User: The target is the bacterial small ribosomal subunit protein bS6: MAKYELMLIVDTSITEEQRSTSIADLKALLEKNEAKITKEDVWGDKKMAYKIGKSDRGFYILFDLEMNGKSIKEMSKVINLDKNIVRYMFTRVDA

The starting binder is this nanobody: QVQLVESGGGVVQPGRSLRLSCAASGFTLSNYQVGWYRQAPGKQRELVAYIISPVGMTRYADSVKGRFTISRDNSKNTMYLQMNSLKPEDTAVYYCARWEEYSPDPDYWGQGTQVTVSS

Where do they meet?

Expert: Mainly on the target's strands and an adjoining loop. The binder's CDR2 covers target Glu5, Trp43, Tyr60 and the loop around Met48, while CDR1 and CDR3 meet the strand carrying target Met89 to Arg92. All structures and outcomes here are inferred from computation, not measured. Numbering is sequential along each chain, and residues are the binder's unless marked as the target's.

User: True or false: with tyrosine in place of Gln33 and valine in place of Pro54, binding weakens.

Expert: True, predicted binding falls sharply. Gln33 hydrogen-bonds to target Thr91, and Pro54 rests against the target's loop. The variant has no reliable pose, so the starting design remains the parent, the one carried forward.

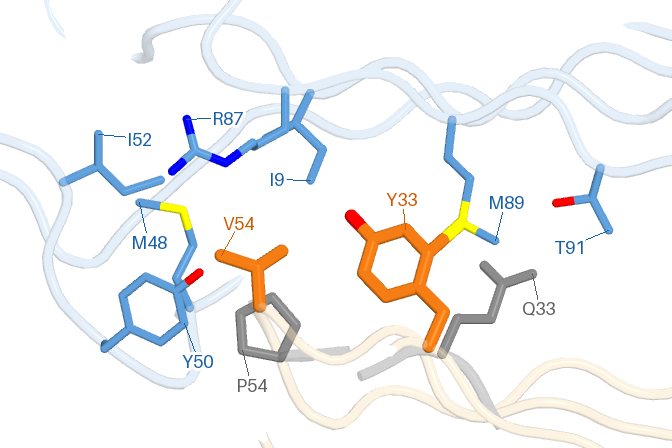
Valine at 54 and tyrosine at 33 (orange, old side chains gray), with target Tyr50, Met89 and Thr91 (blue). Dashes in these pictures mark polar contacts in a single prediction; the description keeps to bonds found in a majority of the models.

User: Is it correct that glutamine in place of Asn31, phenylalanine in place of Val55 and glutamate in place of Asp105 outperform the parent?

Expert: Correct, as modelled, and this becomes the parent. Phe55 keeps target Tyr60 and adds target Trp43 and Lys46. The longer Glu105 forms a salt bridge with target Arg92, while position 31 stays peripheral. Either gain could explain the improvement.

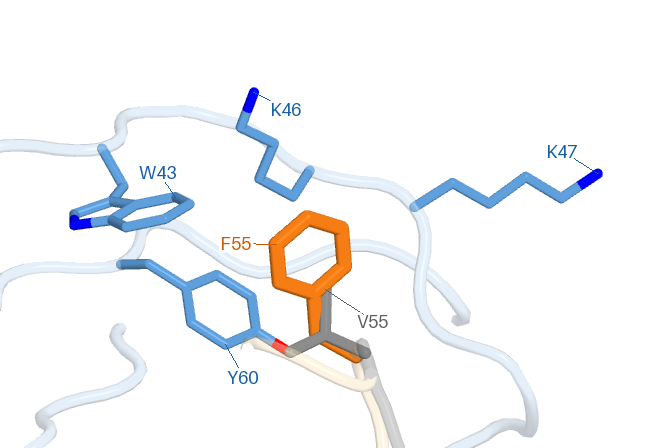
Phenylalanine at 55, with target Trp43, Lys46 and Tyr60.

User: Do glutamate in place of Tyr50 and lysine in place of Ser53 improve binding?

Expert: No, predicted binding is far worse, with no dependable pose. The parent's Tyr50 hydrogen-bonds to target Glu5, and Ser53 to target Tyr50. Glutamate may be repelled by target Glu5.

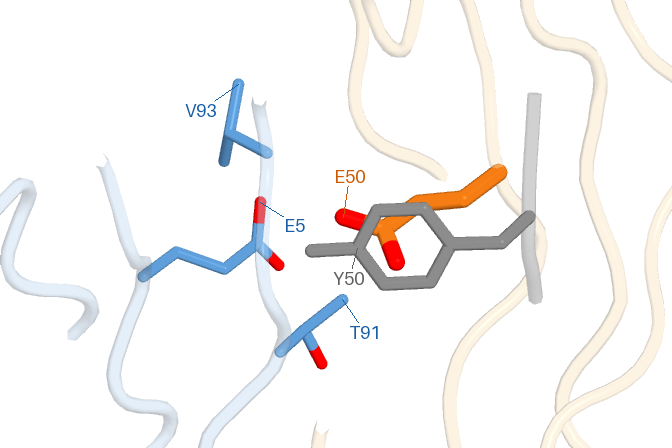
Glutamate at 50, with target Glu5, Thr91 and Val93.

User: True or false: serine in place of Glu101, phenylalanine in place of Ser103 and alanine in place of Asp107 weaken binding.

Expert: True, it is expected to bind less well. These positions at most graze the target, before and after, so the contacts leave the decline unexplained.

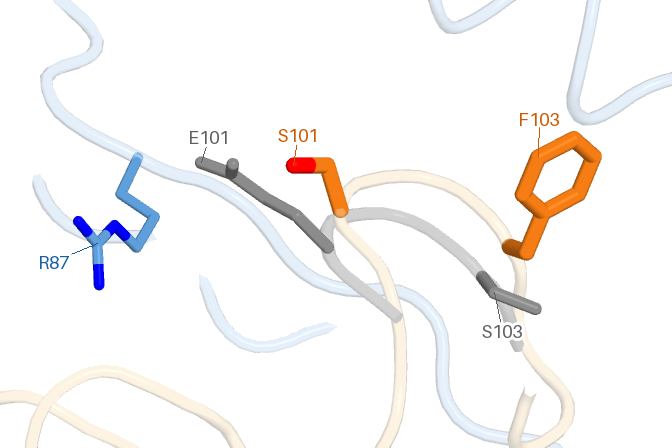
Phenylalanine at 103 and serine at 101, with target Arg87.

User: Is it correct that glutamate in place of Pro54 and leucine in place of Glu105 beat the parent?

Expert: Incorrect; the variant is predicted to underperform. Glu54 trades proline's loop contacts for a salt bridge with target Arg87, and the pose shifts. Leu105 still touches target Arg92 but cannot pair with its charge.

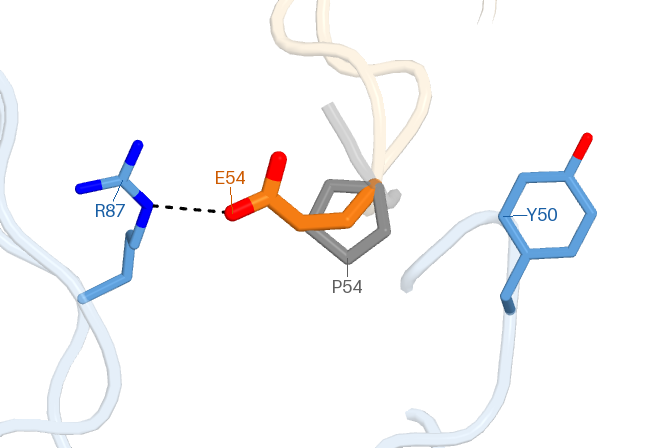
Glutamate at 54, with target Tyr50 and Arg87, the old binder overlaid on the new pose.

User: Do those two mutations help alongside aspartate in place of Ile52 and serine in place of Glu101?

Expert: No, computed binding is far worse. The pose shifts, position 52 moves from target Met7 to target Met89, and binder Tyr50 and Ser53 lose their hydrogen bonds. CDR2 probably fits less well.

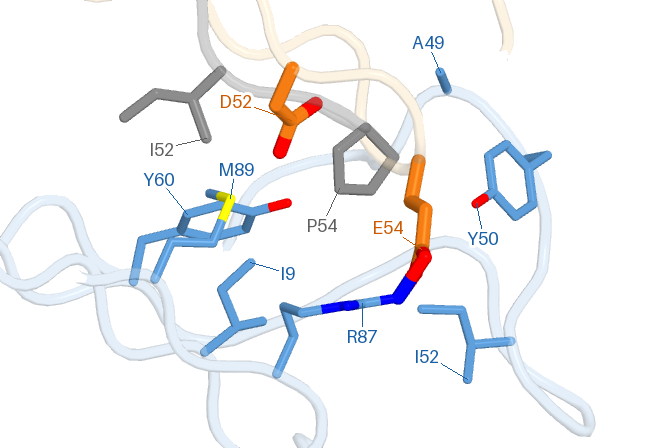
Glutamate at 54 and aspartate at 52, with target Tyr50, Arg87 and Met89.

User: True or false: glycine in place of Arg59 and histidine in place of Trp99 weaken binding.

Expert: True, the predicted loss is large, and no pose is trustworthy. Glycine cannot replace arginine's salt bridge with target Glu5, and histidine offers target Thr91 less surface than tryptophan.

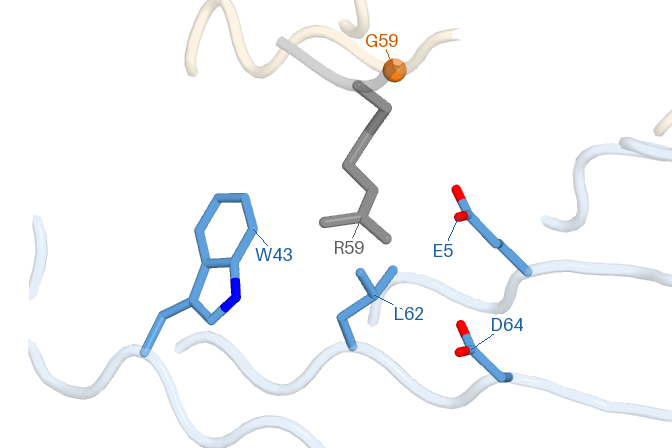
Glycine at 59, with target Glu5, Leu62 and Asp64.

User: Is it correct that methionine in place of Gln33, glutamate in place of Pro54, serine in place of Glu101 and tyrosine in place of Asp107 outperform the parent?

Expert: Incorrect; the prediction is far worse, with no settled pose. Losing glutamine's hydrogen bond to target Thr91 and proline's fit against the loop may both contribute.

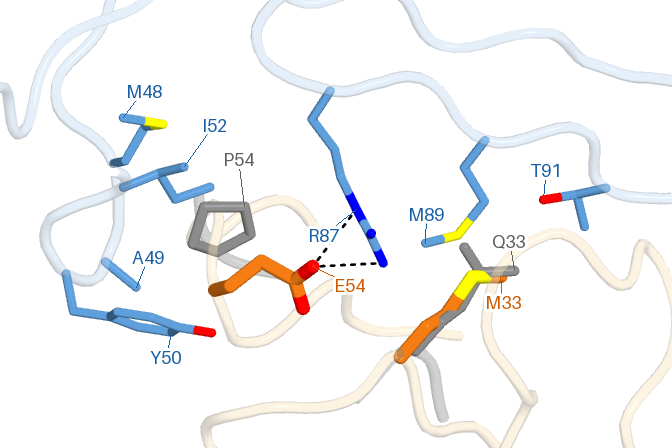
Glutamate at 54 and methionine at 33, with target Met48, Tyr50 and Thr91.

User: Does phenylalanine in place of both Ser53 and Met57 improve binding?

Expert: No, modelled binding worsens. Phe53 lies against target Tyr50 and Arg87 but lacks serine's hydrogen bond. Phe57 keeps target Trp43 and exchanges target Met7 for Tyr60. The added bulk may not repay the lost bond.

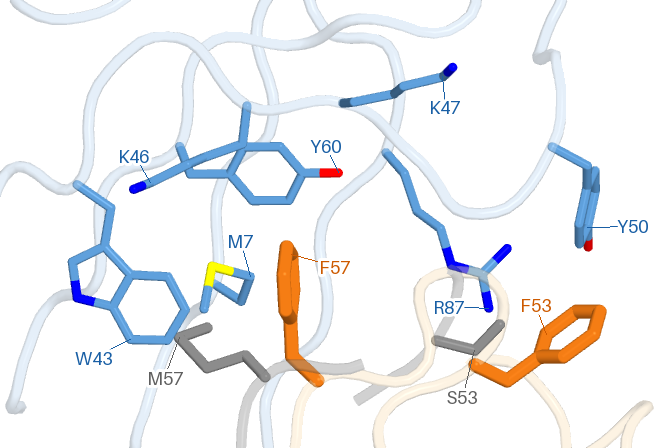
Phenylalanines at 53 and 57, with target Trp43, Tyr50 and Tyr60.

User: True or false: alanine in place of Trp99, leucine in place of Glu100, aspartate in place of Glu101 and tyrosine in place of Ser103 weaken binding.

Expert: True, predicted binding drops steeply, leaving the pose uncertain. Of these, only Trp99 sits firmly on the target, at its Thr91, so losing that ring is a plausible cause.

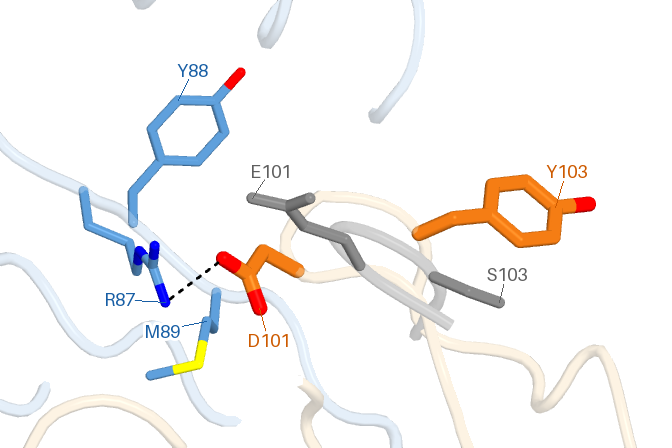
Aspartate at 101 and tyrosine at 103, with target Arg87, Tyr88 and Met89.

User: Is it correct that leucine in place of both Pro54 and Phe55 beats the parent?

Expert: Incorrect; it is expected to underperform. Leu54 gains target Arg87 but loses target Met48, Leu55 retains only target Tyr60, and Ser53's hydrogen bond disappears. Hydrophobicity alone seems insufficient here.

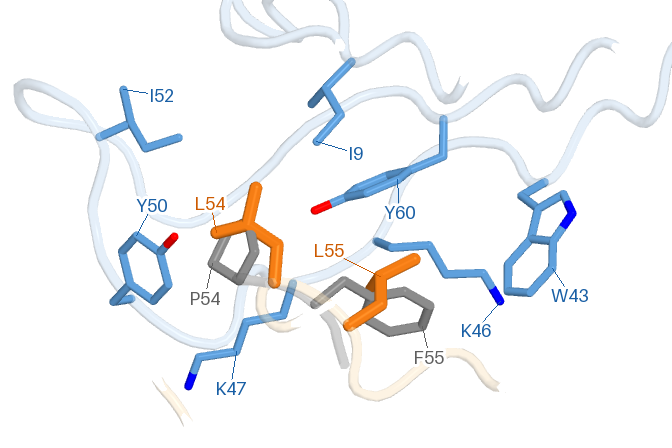
Leucines at 54 and 55, with target Tyr50, Ile52 and Tyr60.

User: Do serine in place of Gln31, alanine in place of Ser53, valine in place of Phe55 and aspartate in place of Glu105 improve binding?

Expert: No, predicted binding is worse. Ser31 gains a backbone hydrogen bond to target Tyr50, but Ala53 loses its bond there. Val55 gives up target Trp43, and the shorter Asp105 loses the salt bridge.

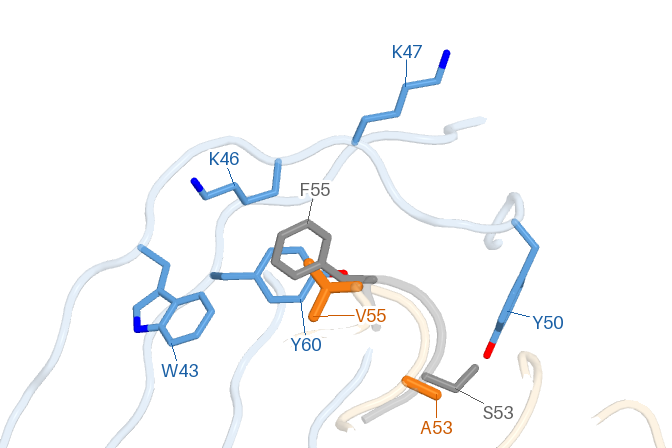
Valine at 55 and alanine at 53, with target Lys46, Tyr50 and Tyr60.

User: True or false: isoleucine in place of Leu29, asparagine in place of Gln31, valine in place of Phe55 and glycine in place of Ser103 weaken binding.

Expert: True, as modelled. Position 55 loses target Trp43 and Met57 loses target Met7, yet new backbone hydrogen bonds appear. These mixed changes offer no clear explanation.

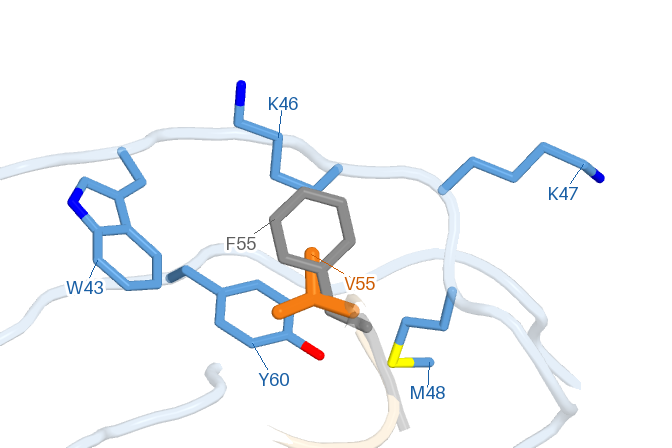
Valine at 55, with target Trp43, Lys46 and Tyr60.

User: Is it correct that methionine in place of Gln33, glutamate in place of Pro54, valine in place of Phe55 and tyrosine in place of Asp107 outperform the parent?

Expert: Incorrect; computed binding is far poorer, without a credible pose. Again Gln33's hydrogen bond and Pro54's ring are removed together, so their effects cannot be separated.

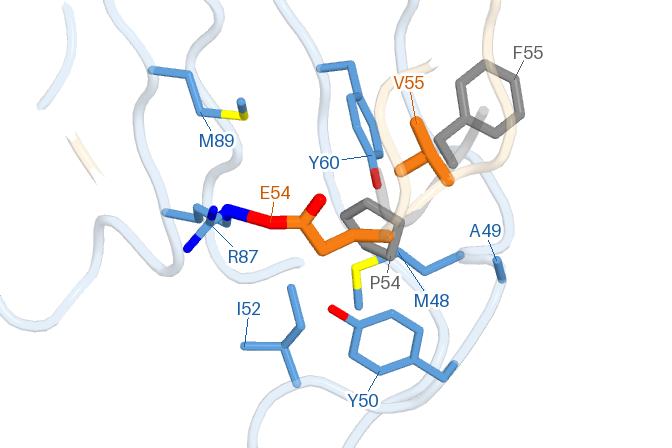
Glutamate at 54 and valine at 55, with target Met48, Tyr50 and Tyr60.

User: Do arginine in place of Tyr50, glutamate in place of Arg59, glutamine in place of Glu101 and phenylalanine in place of Ser103 improve binding?

Expert: No, the prediction is far worse, and the binder cannot be placed reliably. Both partners of target Glu5 change, and Glu59 would probably face repulsion where arginine finds attraction.

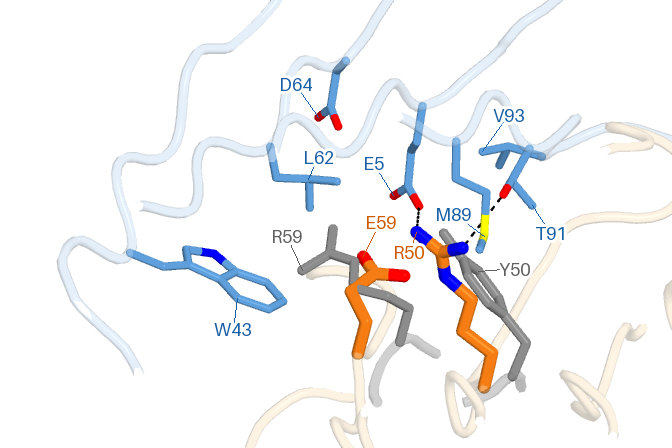
Arginine at 50 and glutamate at 59, with target Glu5, Asp64 and Thr91.

User: True or false: aspartate in place of Pro54, methionine in place of Phe55 and asparagine in place of Pro104 weaken binding.

Expert: True, by a large predicted margin. Asp54 pairs with target Arg87 but leaves target Met48 and Ile52, while Met55 trades target Trp43 and Lys46 for Met7 and Ile9. Asn104 preserves proline's contacts, but Ser53's hydrogen bond and Glu105's packing disappear, suggesting a wider disturbance.

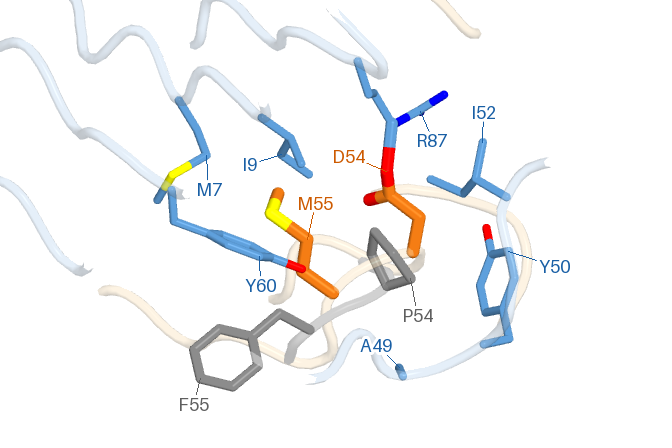
Aspartate at 54 and methionine at 55, with target Met7, Tyr60 and Arg87.

User: Is it correct that methionine in place of Phe55, glutamine in place of Trp99 and phenylalanine in place of Glu100 beat the parent?

Expert: Incorrect; modelled binding is far worse. Met55 loses target Trp43, and Phe100 finds no steady partner. Gln99 hydrogen-bonds to the backbone of target Phe90, perhaps a poor substitute for tryptophan's broad face on target Thr91.

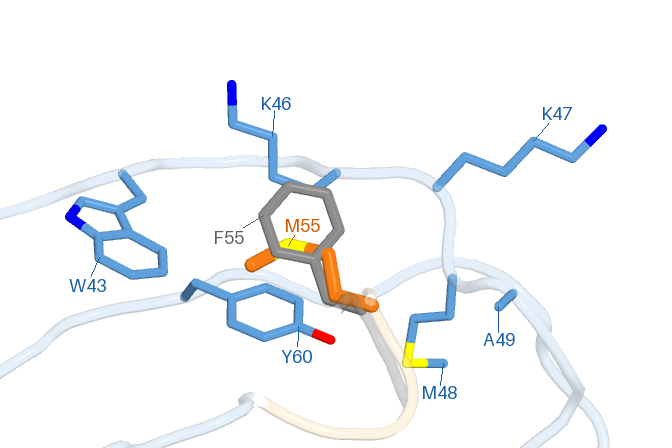
Methionine at 55, with target Trp43, Lys46 and Tyr60.

User: Do phenylalanine in place of Leu29 and glutamate in place of Ile52 improve binding?

Expert: Yes, predicted binding improves, making this the parent. Glu52 keeps target Met7 and adds target Tyr60, possibly through its methylene groups. Phe55 leaves target Trp43 but gains target Ile9, Lys47 and Met48. Phe29 has no steady contact, though it could act indirectly.

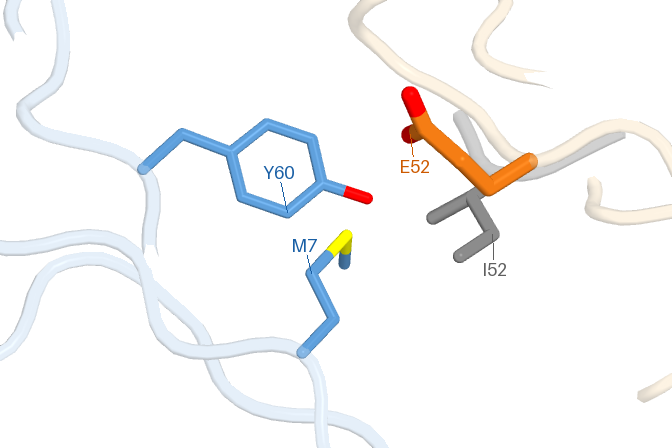
Glutamate at 52, with target Met7 and Tyr60.

User: True or false: valine in place of Phe55, glycine in place of Tyr102, phenylalanine in place of Ser103 and alanine in place of Asp107 weaken binding.

Expert: False; it is predicted to bind better, and all four mutations are kept. Val55 retains only target Lys46 and Tyr60, Gly102 loses target Tyr88, and positions 103 and 107 still make little or no contact. The contacts do not explain the gain.

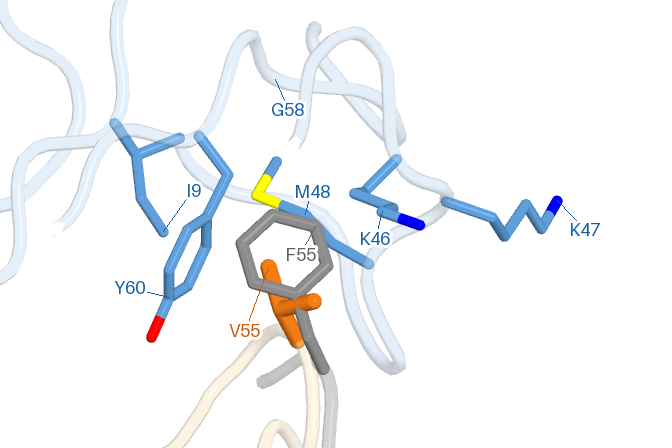
Valine at 55, with target Ile9, Lys46 and Tyr60.

User: Which design is best overall?

Expert: That last variant, predicted to bind far better than the start: QVQLVESGGGVVQPGRSLRLSCAASGFTFSQYQVGWYRQAPGKQRELVAYIESPVGMTRYADSVKGRFTISRDNSKNTMYLQMNSLKPEDTAVYYCARWEEGFPEPAYWGQGTQVTVSS

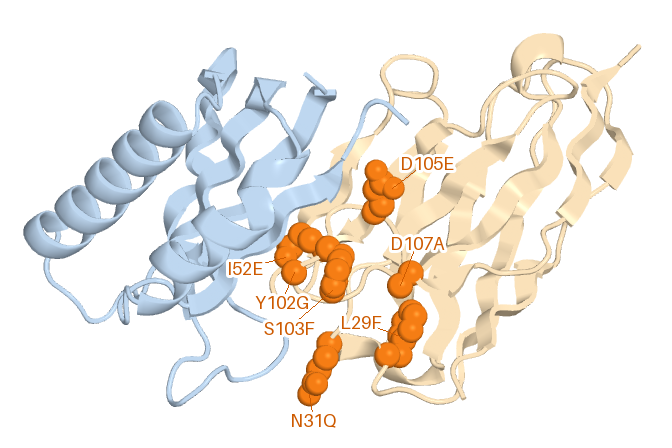
The final complex, target pale blue and binder pale orange, with side chains that differ from the start as orange spheres.

User: What does this target want from a binder?

Expert: In CDR2, the predictions favor hydrogen-bonding Tyr50 and positive Arg59 facing target Glu5, a small hydroxyl at 53 for target Tyr50, and proline at 54 against the loop. Glutamate fits at 52, and either valine or phenylalanine can serve at 55, depending on the accompanying mutations.

Along target Met89 to Arg92, they favor Gln33's amide, Trp99's large ring and an acid at 105 long enough to reach the arginine. Pro104 and framework Leu47 add packing and backbone hydrogen bonds.

They disfavor variants that replace Pro54, shrink Trp99, remove the partners of target Glu5 or sacrifice the hydrogen bonds at 33 and 53. Because every variant combines mutations, each single-position preference remains an inference.